# Substitutions in a minibinder against polyneuridine-aldehyde esterase

Target sequence: MLDRTLATTPAITLMPSSLSANAGLALLSALSIFAASPATAAPVQGLPTIVLVHGAFADGSSWSGVIGALQHQGYRVTAVQNPLTSLADDVAATRRVLERQRGDVLLVGHSWGGAVVTESGNADNVKGIVYLSALVPDAGESVGTLLARLKAPMEGLQPDAHGLVWLDDAAAYQHVMAADVPLAKVRQLAAVQQPMTAAAFDDTVTQAAWHRKPTWYLITDHDNALRPDVRRAIAKQIGATSTSIASSHLSLVAQPAKVAEFIAHAARSIGTPSQ

Starting binder sequence: SFPNEMLIFFAKRMLKKPGGEENVKKVLRRMDEEDLREILEYLEKHGKDEVSKRLIRAVREVLEER

In silico complex, binder last:
């Protein structure tokens, strides 16, 4: 409304409100036209969209080589950027990405991301789950209790004053995460890491999607973050289709082409070609 | 030695949350009887607080299901 204060003192009255109302009507007309014409890209026929979920001490950039290989094969690929602040926060962030996808999804979790995809993988559009050297709790279990009952403590996880665990030293990062990756690349990985909130290891999975969805598990044979025998036990427990790779914990960085092929194999297994 | 001490640590923290007794029993059911008995003996010697007593009861209940 306006003021017609007065219309009598024109030099003092600003009238942005009238202009805003008219611009609003024009904007609504333009939006109606564009809304009636959705220009969404059709999904690749018979193939799911691939959603990638990073673990601790990482961010979405750790997937760069895998993303490139999968995109070259024609897959639509999205990597999450999860905060690593709690299981619930990471699940919520992953669900927001899942809700944007049209059609079926193959959900991929690395390491801590295994707990995240185990919970978020219950979404109706998730048709399969790929685990890469992942921590995979059952319903009612946390990552902490999983590791404890498998007798596989993760040493060196001392939180700072804010409850955050960092792998600050590049040589330590390399030893734990990426022993087969050149130090120059490891320095980049360490520089962009998201720290892990230690308290998240107490958070429980409420529904474990691997009970209802097909799963694949890639075991890393030279993994200093968690012993390979523990990962084999997890893969067996969940009934995953599994194989191994002669890689450190960060197989997605060290051998992105082989990791991408494992993911693509799973994607083709859940895709239904038109007969 | 001491994967089972780590389990006791996380199980006690789980018991402090809503639904914790049901969740703790789910975890304990996945463990070998030898591990459960080791945990029970440790708690009977060292666990005097109320959370330890709740964990002892949960371990005994799971052992009795066997």
């Amino acid at each position: 409304m306006l003021d017609r204060t007065l219309a009598t003192t024109p030099a003092i009255t600003l009238m942005p409100s009238s202009l805003s109302a008219n611009a609003g009507l024009a904007l609504l007309s333009a939006l109606s036209i564009f809304a009636a014409s959705p220009a969404t890209a059709a999904p690749v026929q018979g193939l799911p969209t691939i959603v990638l979920v990073h673990g601790a001490f990482a961010d979405g950039s750790s997937w760069s080589g895998v993303i490139g290989a999968l995109q070259h094969q024609g897959y639509r690929v999205t990597a999450v950027q999860n905060p690593l602040t709690s299981l619930a926060d990471d699940v919520a962030a992953t669900r927001r990405v899942l809700e944007r996808q049209r059609g079926d999804v193959l959900l991929v979790g690395h390491s801590w991301g295994g707990a995240v995809v185990t919970e978020s993988g219950n979404a109706d559009n998730v048709k399969g789950i790929v685990y890469l050297s992942a921590l995979v709790p059952d319903a009612g279990e946390s990552v902490g209790t999983l590791l404890a009952r498998l007798k596989a403590p993760m040493e060196g996880l001392q939180p700072d004053a804010h409850g955050l665990v960092w792998l600050d030293d590049a040589a330590a990062y390399q030893h734990v995460m990426a022993a087969d990756v050149p130090l120059a690349k490891v320095r980049q990985l360490a520089a962009v890491q998201q720290p892990m909130t230690a308290a998240a290891f107490d958070d429980t999975v409420t529904q474990a999607a691997w009970h209802r969805k097909p799963t694949w598990y890639l075991i890393t044979d030279h993994d200093n973050a968690l012993r390979p025998d523990v990962r084999r036990a997890i893969a067996k427990q969940i009934g995953a289709t599994s194989t191994s790779i002669a890689s450190s914990h960060l197989s997605l960085v060290a051998q992105p082409a082989k990791v991408a092929e494992f993911i693509a194999h799973a994607a083709r297994s859940i895709g239904t070609p038109s007969q | 030695s001491f994967p089972n001490e780590m389990l006791i640590f996380f199980a006690k923290r789980m018991l402090k949350k809503p639904g914790g007794e049901e969740n703790v029993k789910k975890v304990l059911r996945r463990m070998d009887e030898e591990d459960l008995r080791e945990i029970l003996e440790y708690l009977e010697k060292h666990g005097k607080d109320e959370v330890s007593k709740r964990l002892i009861r949960a371990v005994r209940e799971v052992l009795e299901e066997r």

All structures and effects on binding described here were computed, not measured.

## Phe10Lys, Arg30Asn and Asp35Glu

In the starting binder, Phe10 on helix 1 lay against target Gly144, Thr145 and Asp202. Arg30 on helix 2 formed a salt bridge with target Asp138, hydrogen-bonded to the Ala139 backbone and sat near the like-charged Arg149. Asp35 on helix 3 paired with target Lys151.

Replacing all three decreased predicted affinity, and the variant could not be placed reliably on the target. Losing an aromatic ring or a salt bridge may have contributed.

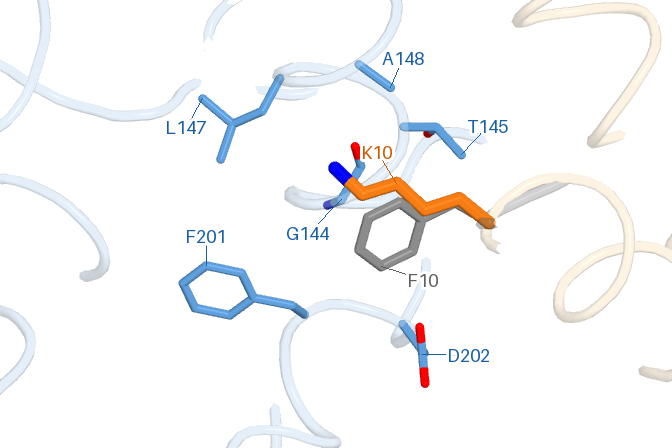
Phe10Lys overlaid on the earlier pose near target Gly144, Thr145 and Asp202, with the old side chain gray, the new one orange and target residues blue. Only one of the repeated predictions is pictured each time, with dashes for its possible hydrogen bonds; the text follows the consensus of the predictions, so the two can differ.

## Leu7Met

Binder Leu7, on helix 1, touched target Ala148. With unbranched methionine in its place, predicted affinity fell. The binding geometry was uncertain, leaving this conservative change unexplained.

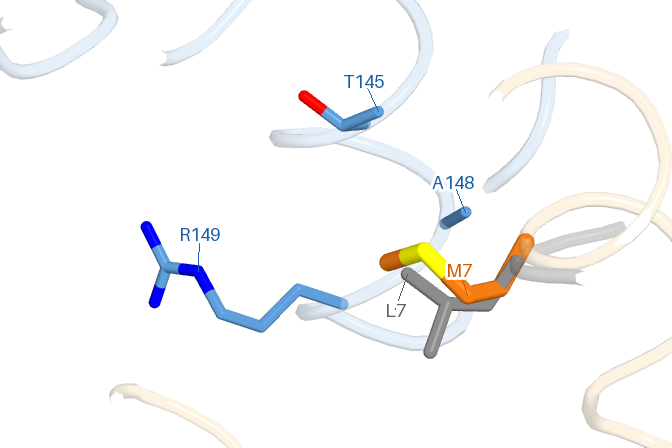
Leu7Met beside target Thr145, Ala148 and Arg149.

## Asp35Glu

This substitution lengthened the binder's salt-bridge partner for target Lys151 by one methylene group. Predicted affinity decreased, and no dependable complex emerged. Since the charge was preserved, side-chain length may have mattered.

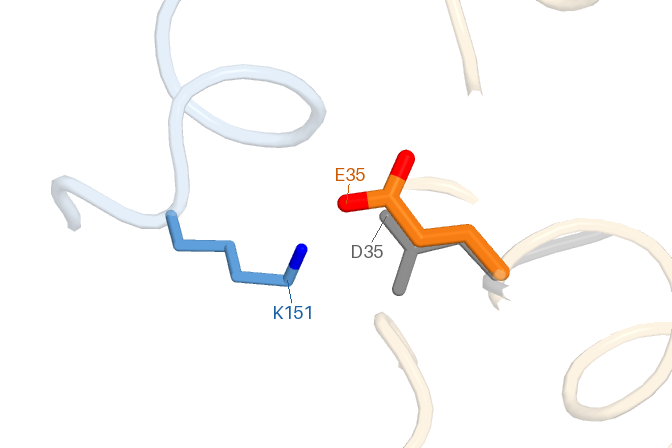
Asp35Glu overlaid on the earlier pose beside target Lys151.

## Pro3Asn, Met14Leu and Arg30Asp

On helix 1, Pro3 touched target Lys151 and Met14 touched target Thr145, while Arg30 paired with target Asp138. The triple variant had lower predicted affinity and no well-defined placement, so the starting design remained the current lead. An aspartate facing target Asp138 could be repulsive, although its effect was not isolated.

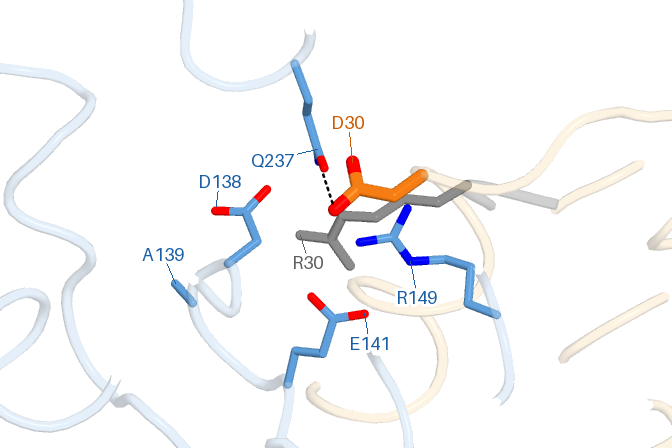
Arg30Asp near target Asp138, Ala139 and Arg149.

## Leu7Met and Met14Ile

Methionine again replaced Leu7, the neighbor of target Ala148, while isoleucine replaced Met14, the neighbor of target Thr145. Predicted affinity increased greatly, and this variant became the current lead.

Met7 spanned target Thr145, Ala148 and Arg149, and Ile14 rested on target Thr204. Binder Phe2 gained contact with target Pro153, while Phe10 lost contact with target Asp202. Because Leu7Met alone had been unfavorable, the gain depended on Ile14, whose compact, branched shape perhaps let the helix settle differently. Whether Ile14 needed Met7 was not tested.

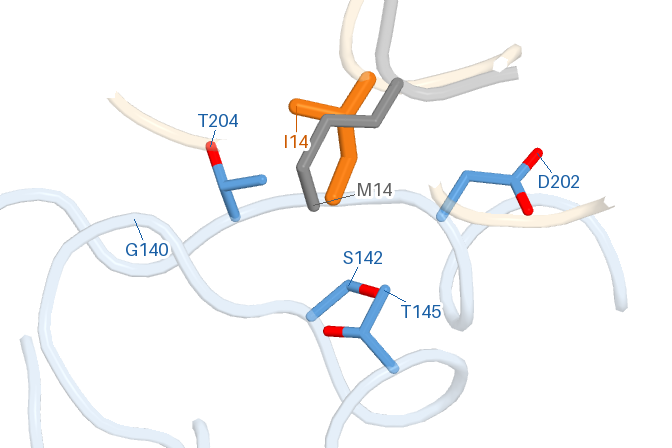
Met14Ile near target Thr145 and Thr204.

## Met31Glu

Met31, in the binder loop after helix 2, lay against target Arg149. Glutamate there brought a large decrease in predicted affinity and left the complex poorly defined. Although it offered a complementary charge, nonpolar contact with the arginine's hydrocarbon stem may have been worth more.

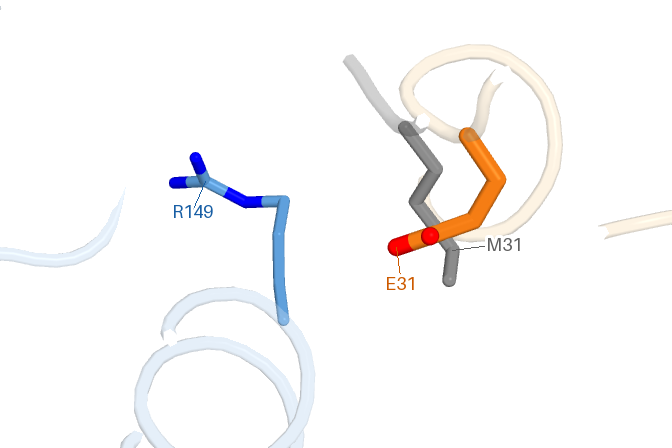
Met31Glu beside target Arg149.

## Asn23Tyr and Lys26Pro

Both positions lay on helix 2, where Asn23 met target Gly140 and Lys26 only grazed target Ala139. Predicted affinity dropped steeply, with no trustworthy binding mode. Proline lacks the amide hydrogen needed within a helix, and tyrosine is much bulkier than asparagine, so either could have been responsible.

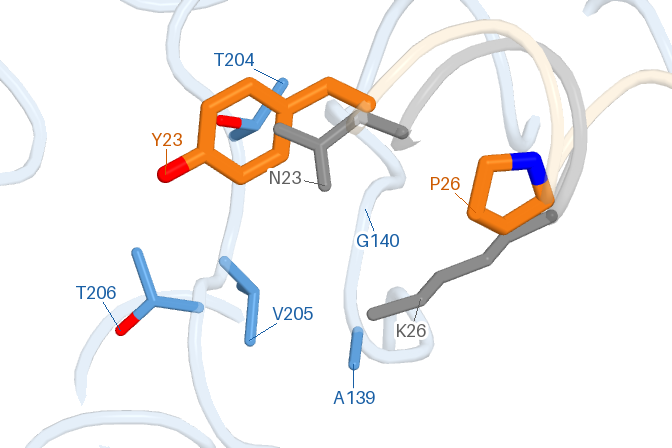
Asn23Tyr and Lys26Pro near target Ala139, Gly140 and Thr204.

## Met6Gln, Phe9Tyr and Lys26Met

On helix 1, Met6 touched target Pro153 and Phe9 made no lasting target contact. Lys26 was only at the margin of target Ala139. Together, the substitutions increased predicted affinity, and all three were carried forward in the current lead.

Gln6 stayed against target Pro153 and added a hydrogen bond to the target Met154 backbone, which methionine could not readily supply. Met26 settled onto target Ala139, while Tyr9 remained uninvolved. Elsewhere, binder Asn4 hydrogen-bonded to target Lys151 and Phe10 reached target Met154, but Phe2 and Pro3 lost their contacts. The new hydrogen bonds and nonpolar contacts plausibly helped, though no single substitution could be credited.

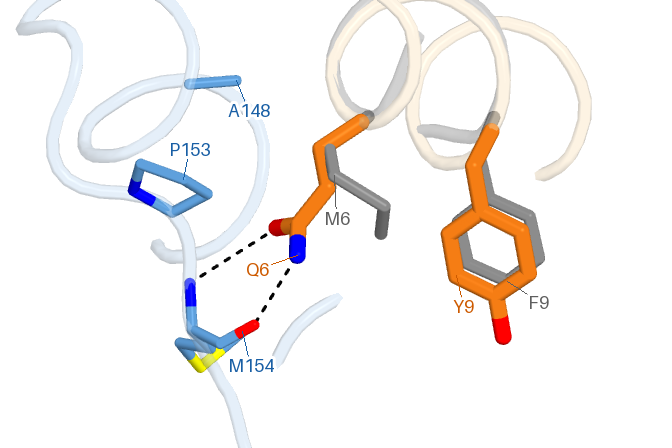
Met6Gln and Phe9Tyr, shown with target Ala148, Pro153 and Met154.

## Ile14Met and Met26Phe

Binder Ile14, against target Thr204, reverted to methionine, and Met26, against target Ala139, became phenylalanine. A large loss of predicted affinity followed, and the binder's position was unresolved. This agreed with the earlier advantage of Ile14 alongside Met7, but the new ring might also have interfered.

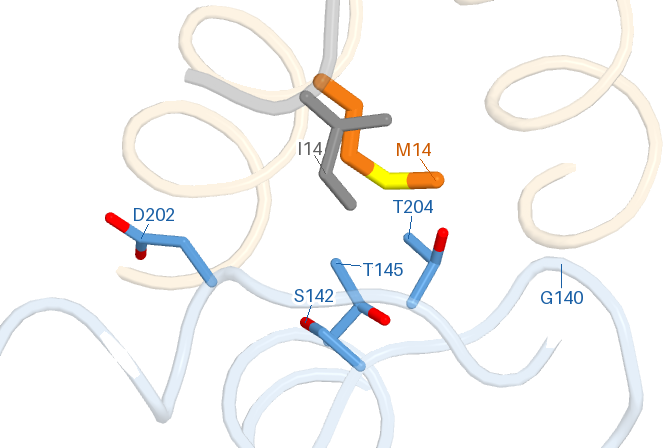
Ile14Met near target Thr145 and Thr204.

## Met31Tyr

An aromatic ring replaced the binder methionine that touched target Arg149. Predicted affinity decreased sharply, and the model gave no reliable arrangement. Tyrosine can stack with arginine, yet both it and glutamate were unfavorable here, suggesting a preference for a slender, nonpolar side chain.

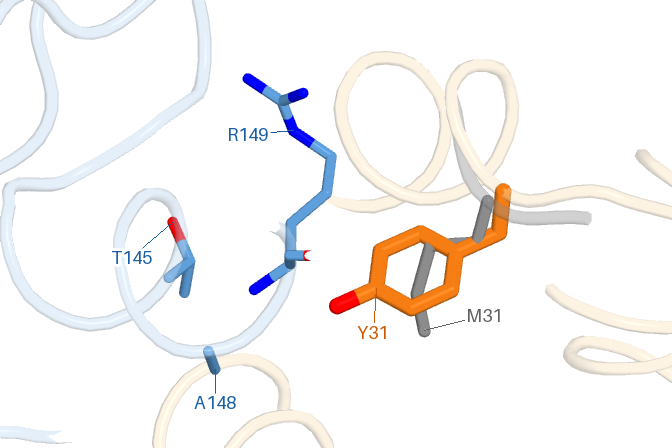
Met31Tyr near target Thr145, Ala148 and Arg149.

## Phe10Tyr, Arg13Val and Arg30Lys

In the current lead, Phe10 touched target Gly144 and Met154, and Arg13 on helix 1 formed a salt bridge with target Asp202. Arg30 engaged target Asp138, Ala139 and Arg149. The combined substitutions lowered predicted affinity substantially.

Tyr10 touched target Gly144 and Thr145 but no longer Met154. Val13 still met target Asp202 but could not pair with its charge. Lys30 kept the salt bridge to target Asp138 and lost the hydrogen bond to the Ala139 backbone; arginine's broader guanidinium group had supported both. Binder Asn4 also lost its hydrogen bond. Any of these losses could have contributed.

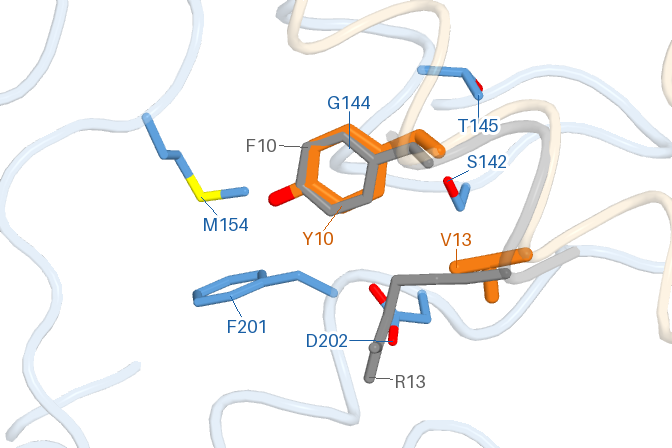
Phe10Tyr and Arg13Val near target Gly144, Met154 and Asp202.

## Phe10Ser

This substitution removed the binder ring lying against target Gly144 and Met154. Predicted affinity fell markedly.

Ser10 contacted target Gly144 and Thr145 but did not reach Met154. Binder Gln6 gained contact with target Ala148 and lost its hydrogen bond to the Met154 backbone. The large, nonpolar ring probably covered this patch better than its polar replacements and may have helped position Gln6.

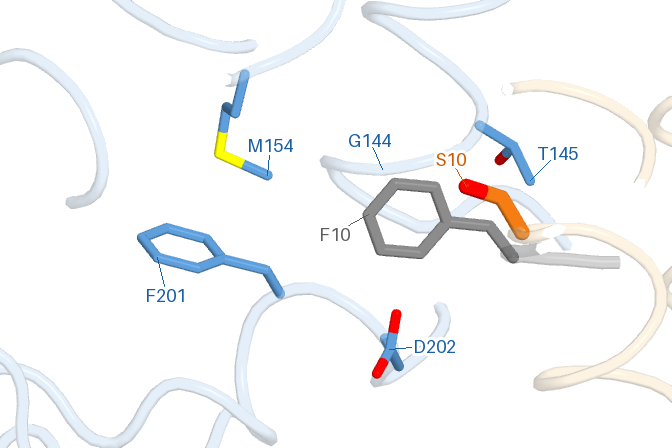
Phe10Ser near target Gly144, Thr145 and Met154.

## Met7Asn, Arg13Lys and Val27Leu

Binder Met7 covered target Thr145, Ala148 and Arg149, and Arg13 paired with target Asp202. Val27, on helix 2, sat against target Glu141 and Thr145. Predicted affinity was much lower for this variant, which had no settled orientation. Reduced nonpolar surface at position 7, altered charge geometry at 13 or crowding at 27 could each account for this.

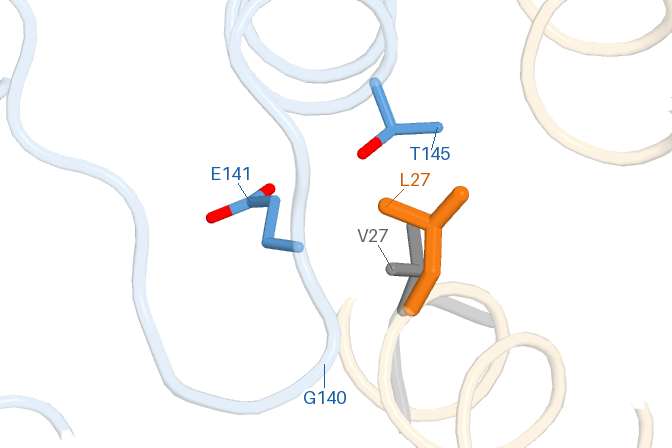
Val27Leu overlaid on the earlier pose near target Gly140, Glu141 and Thr145.

## Asn23Ser

In the current lead, Asn23 touched target Gly140 and hydrogen-bonded to target Thr204. Serine left predicted affinity essentially unchanged and was not retained. It kept only the contact with target Gly140, suggesting that the hydrogen bond added little.

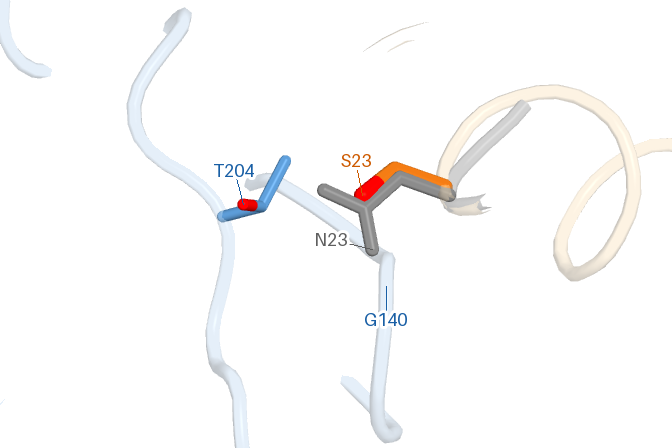
Asn23Ser beside target Gly140 and Thr204.

## Val27Ile

Isoleucine added one methylene group to the binder valine facing target Glu141 and Thr145. The result was a large decrease in predicted affinity, with the binding geometry left in doubt. Together with the leucine-containing variant, this suggested little room for anything larger than valine.

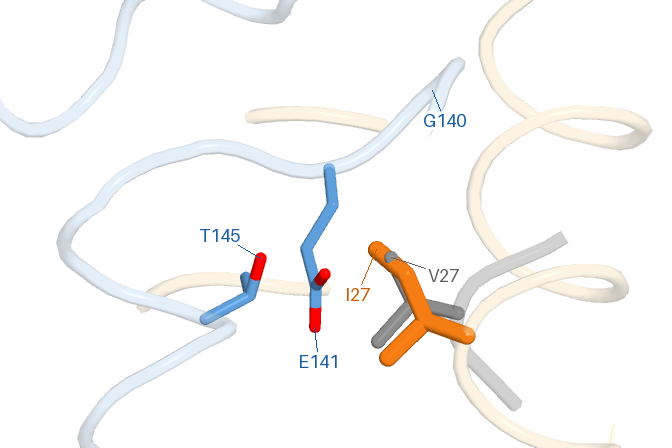
Val27Ile near target Gly140, Glu141 and Thr145.

## Phe2Leu

Phe2, at the start of binder helix 1, had no persistent target contact in the current lead. Leucine increased predicted affinity, and the variant became the current lead.

Leu2 lay against target Pro153 and Glu155. Binder Pro3 regained contact with target Lys151 and Pro153, and Gln6 added side-on contact with target Met154, although Asn4 lost its hydrogen bond. The smaller side chain probably let this end of the helix sit more snugly against the target loop.

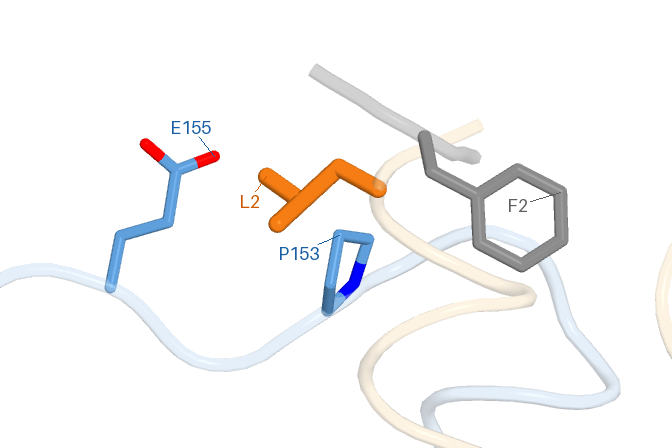
Phe2Leu beside target Pro153 and Glu155, with the earlier binder overlaid on the new pose.

## Met7Trp, Arg13His and Arg30Gln

This variant altered binder Met7, which lay across target Thr145, Ala148 and Arg149, and both arginines that paired with target Asp202 and Asp138. Predicted affinity decreased greatly, and no convincing complex was obtained. Glutamine is neutral and histidine largely so, which probably removed both salt bridges; tryptophan's bulk may have added a clash.

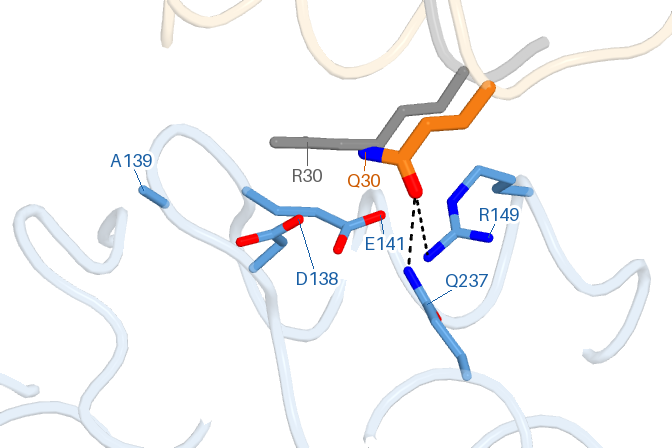
Arg30Gln near target Asp138, Ala139 and Arg149.

## What the predictions favor at this target

The best design carried Phe2Leu, Met6Gln, Leu7Met, Phe9Tyr, Met14Ile and Lys26Met. Its interface was modelled with confidence, and its predicted affinity was far above that of the starting binder.

Final binder sequence: SLPNEQMIYFAKRILKKPGGEENVKMVLRRMDEEDLREILEYLEKHGKDEVSKRLIRAVREVLEER

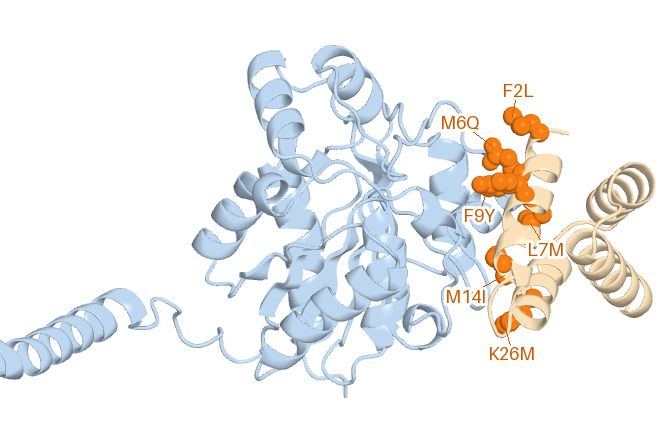
The final complex, with the target pale blue, the binder pale orange and side chains that differ from the start shown as orange spheres.

The predictions favored closely fitted nonpolar side chains on and around the target helix running from Gly144 to Arg149. These were binder Phe10 against target Gly144, Met154 and Phe201, Val27 against Glu141 and Thr145, Met31 against Arg149, and Met7 combined with Ile14 beside Thr204. At the neighboring target loop, they favored leucine at binder position 2. Gln6, bonded to the target Met154 backbone, and Met26, on target Ala139, were supported only as part of a group.

Salt bridges surrounded this patch, joining binder Arg13, Lys17, Arg30 and Asp35 to target Asp202, Asp203, Asp138 and Lys151, respectively. Every variant that replaced Arg13 or Arg30 had lower predicted affinity, though all carried other substitutions, and Lys17 was never varied.

Binder position 23 tolerated serine. The predictions argued against a small polar residue at position 10, extra bulk at 27, an acidic or aromatic residue at 31, and a longer acid at 35.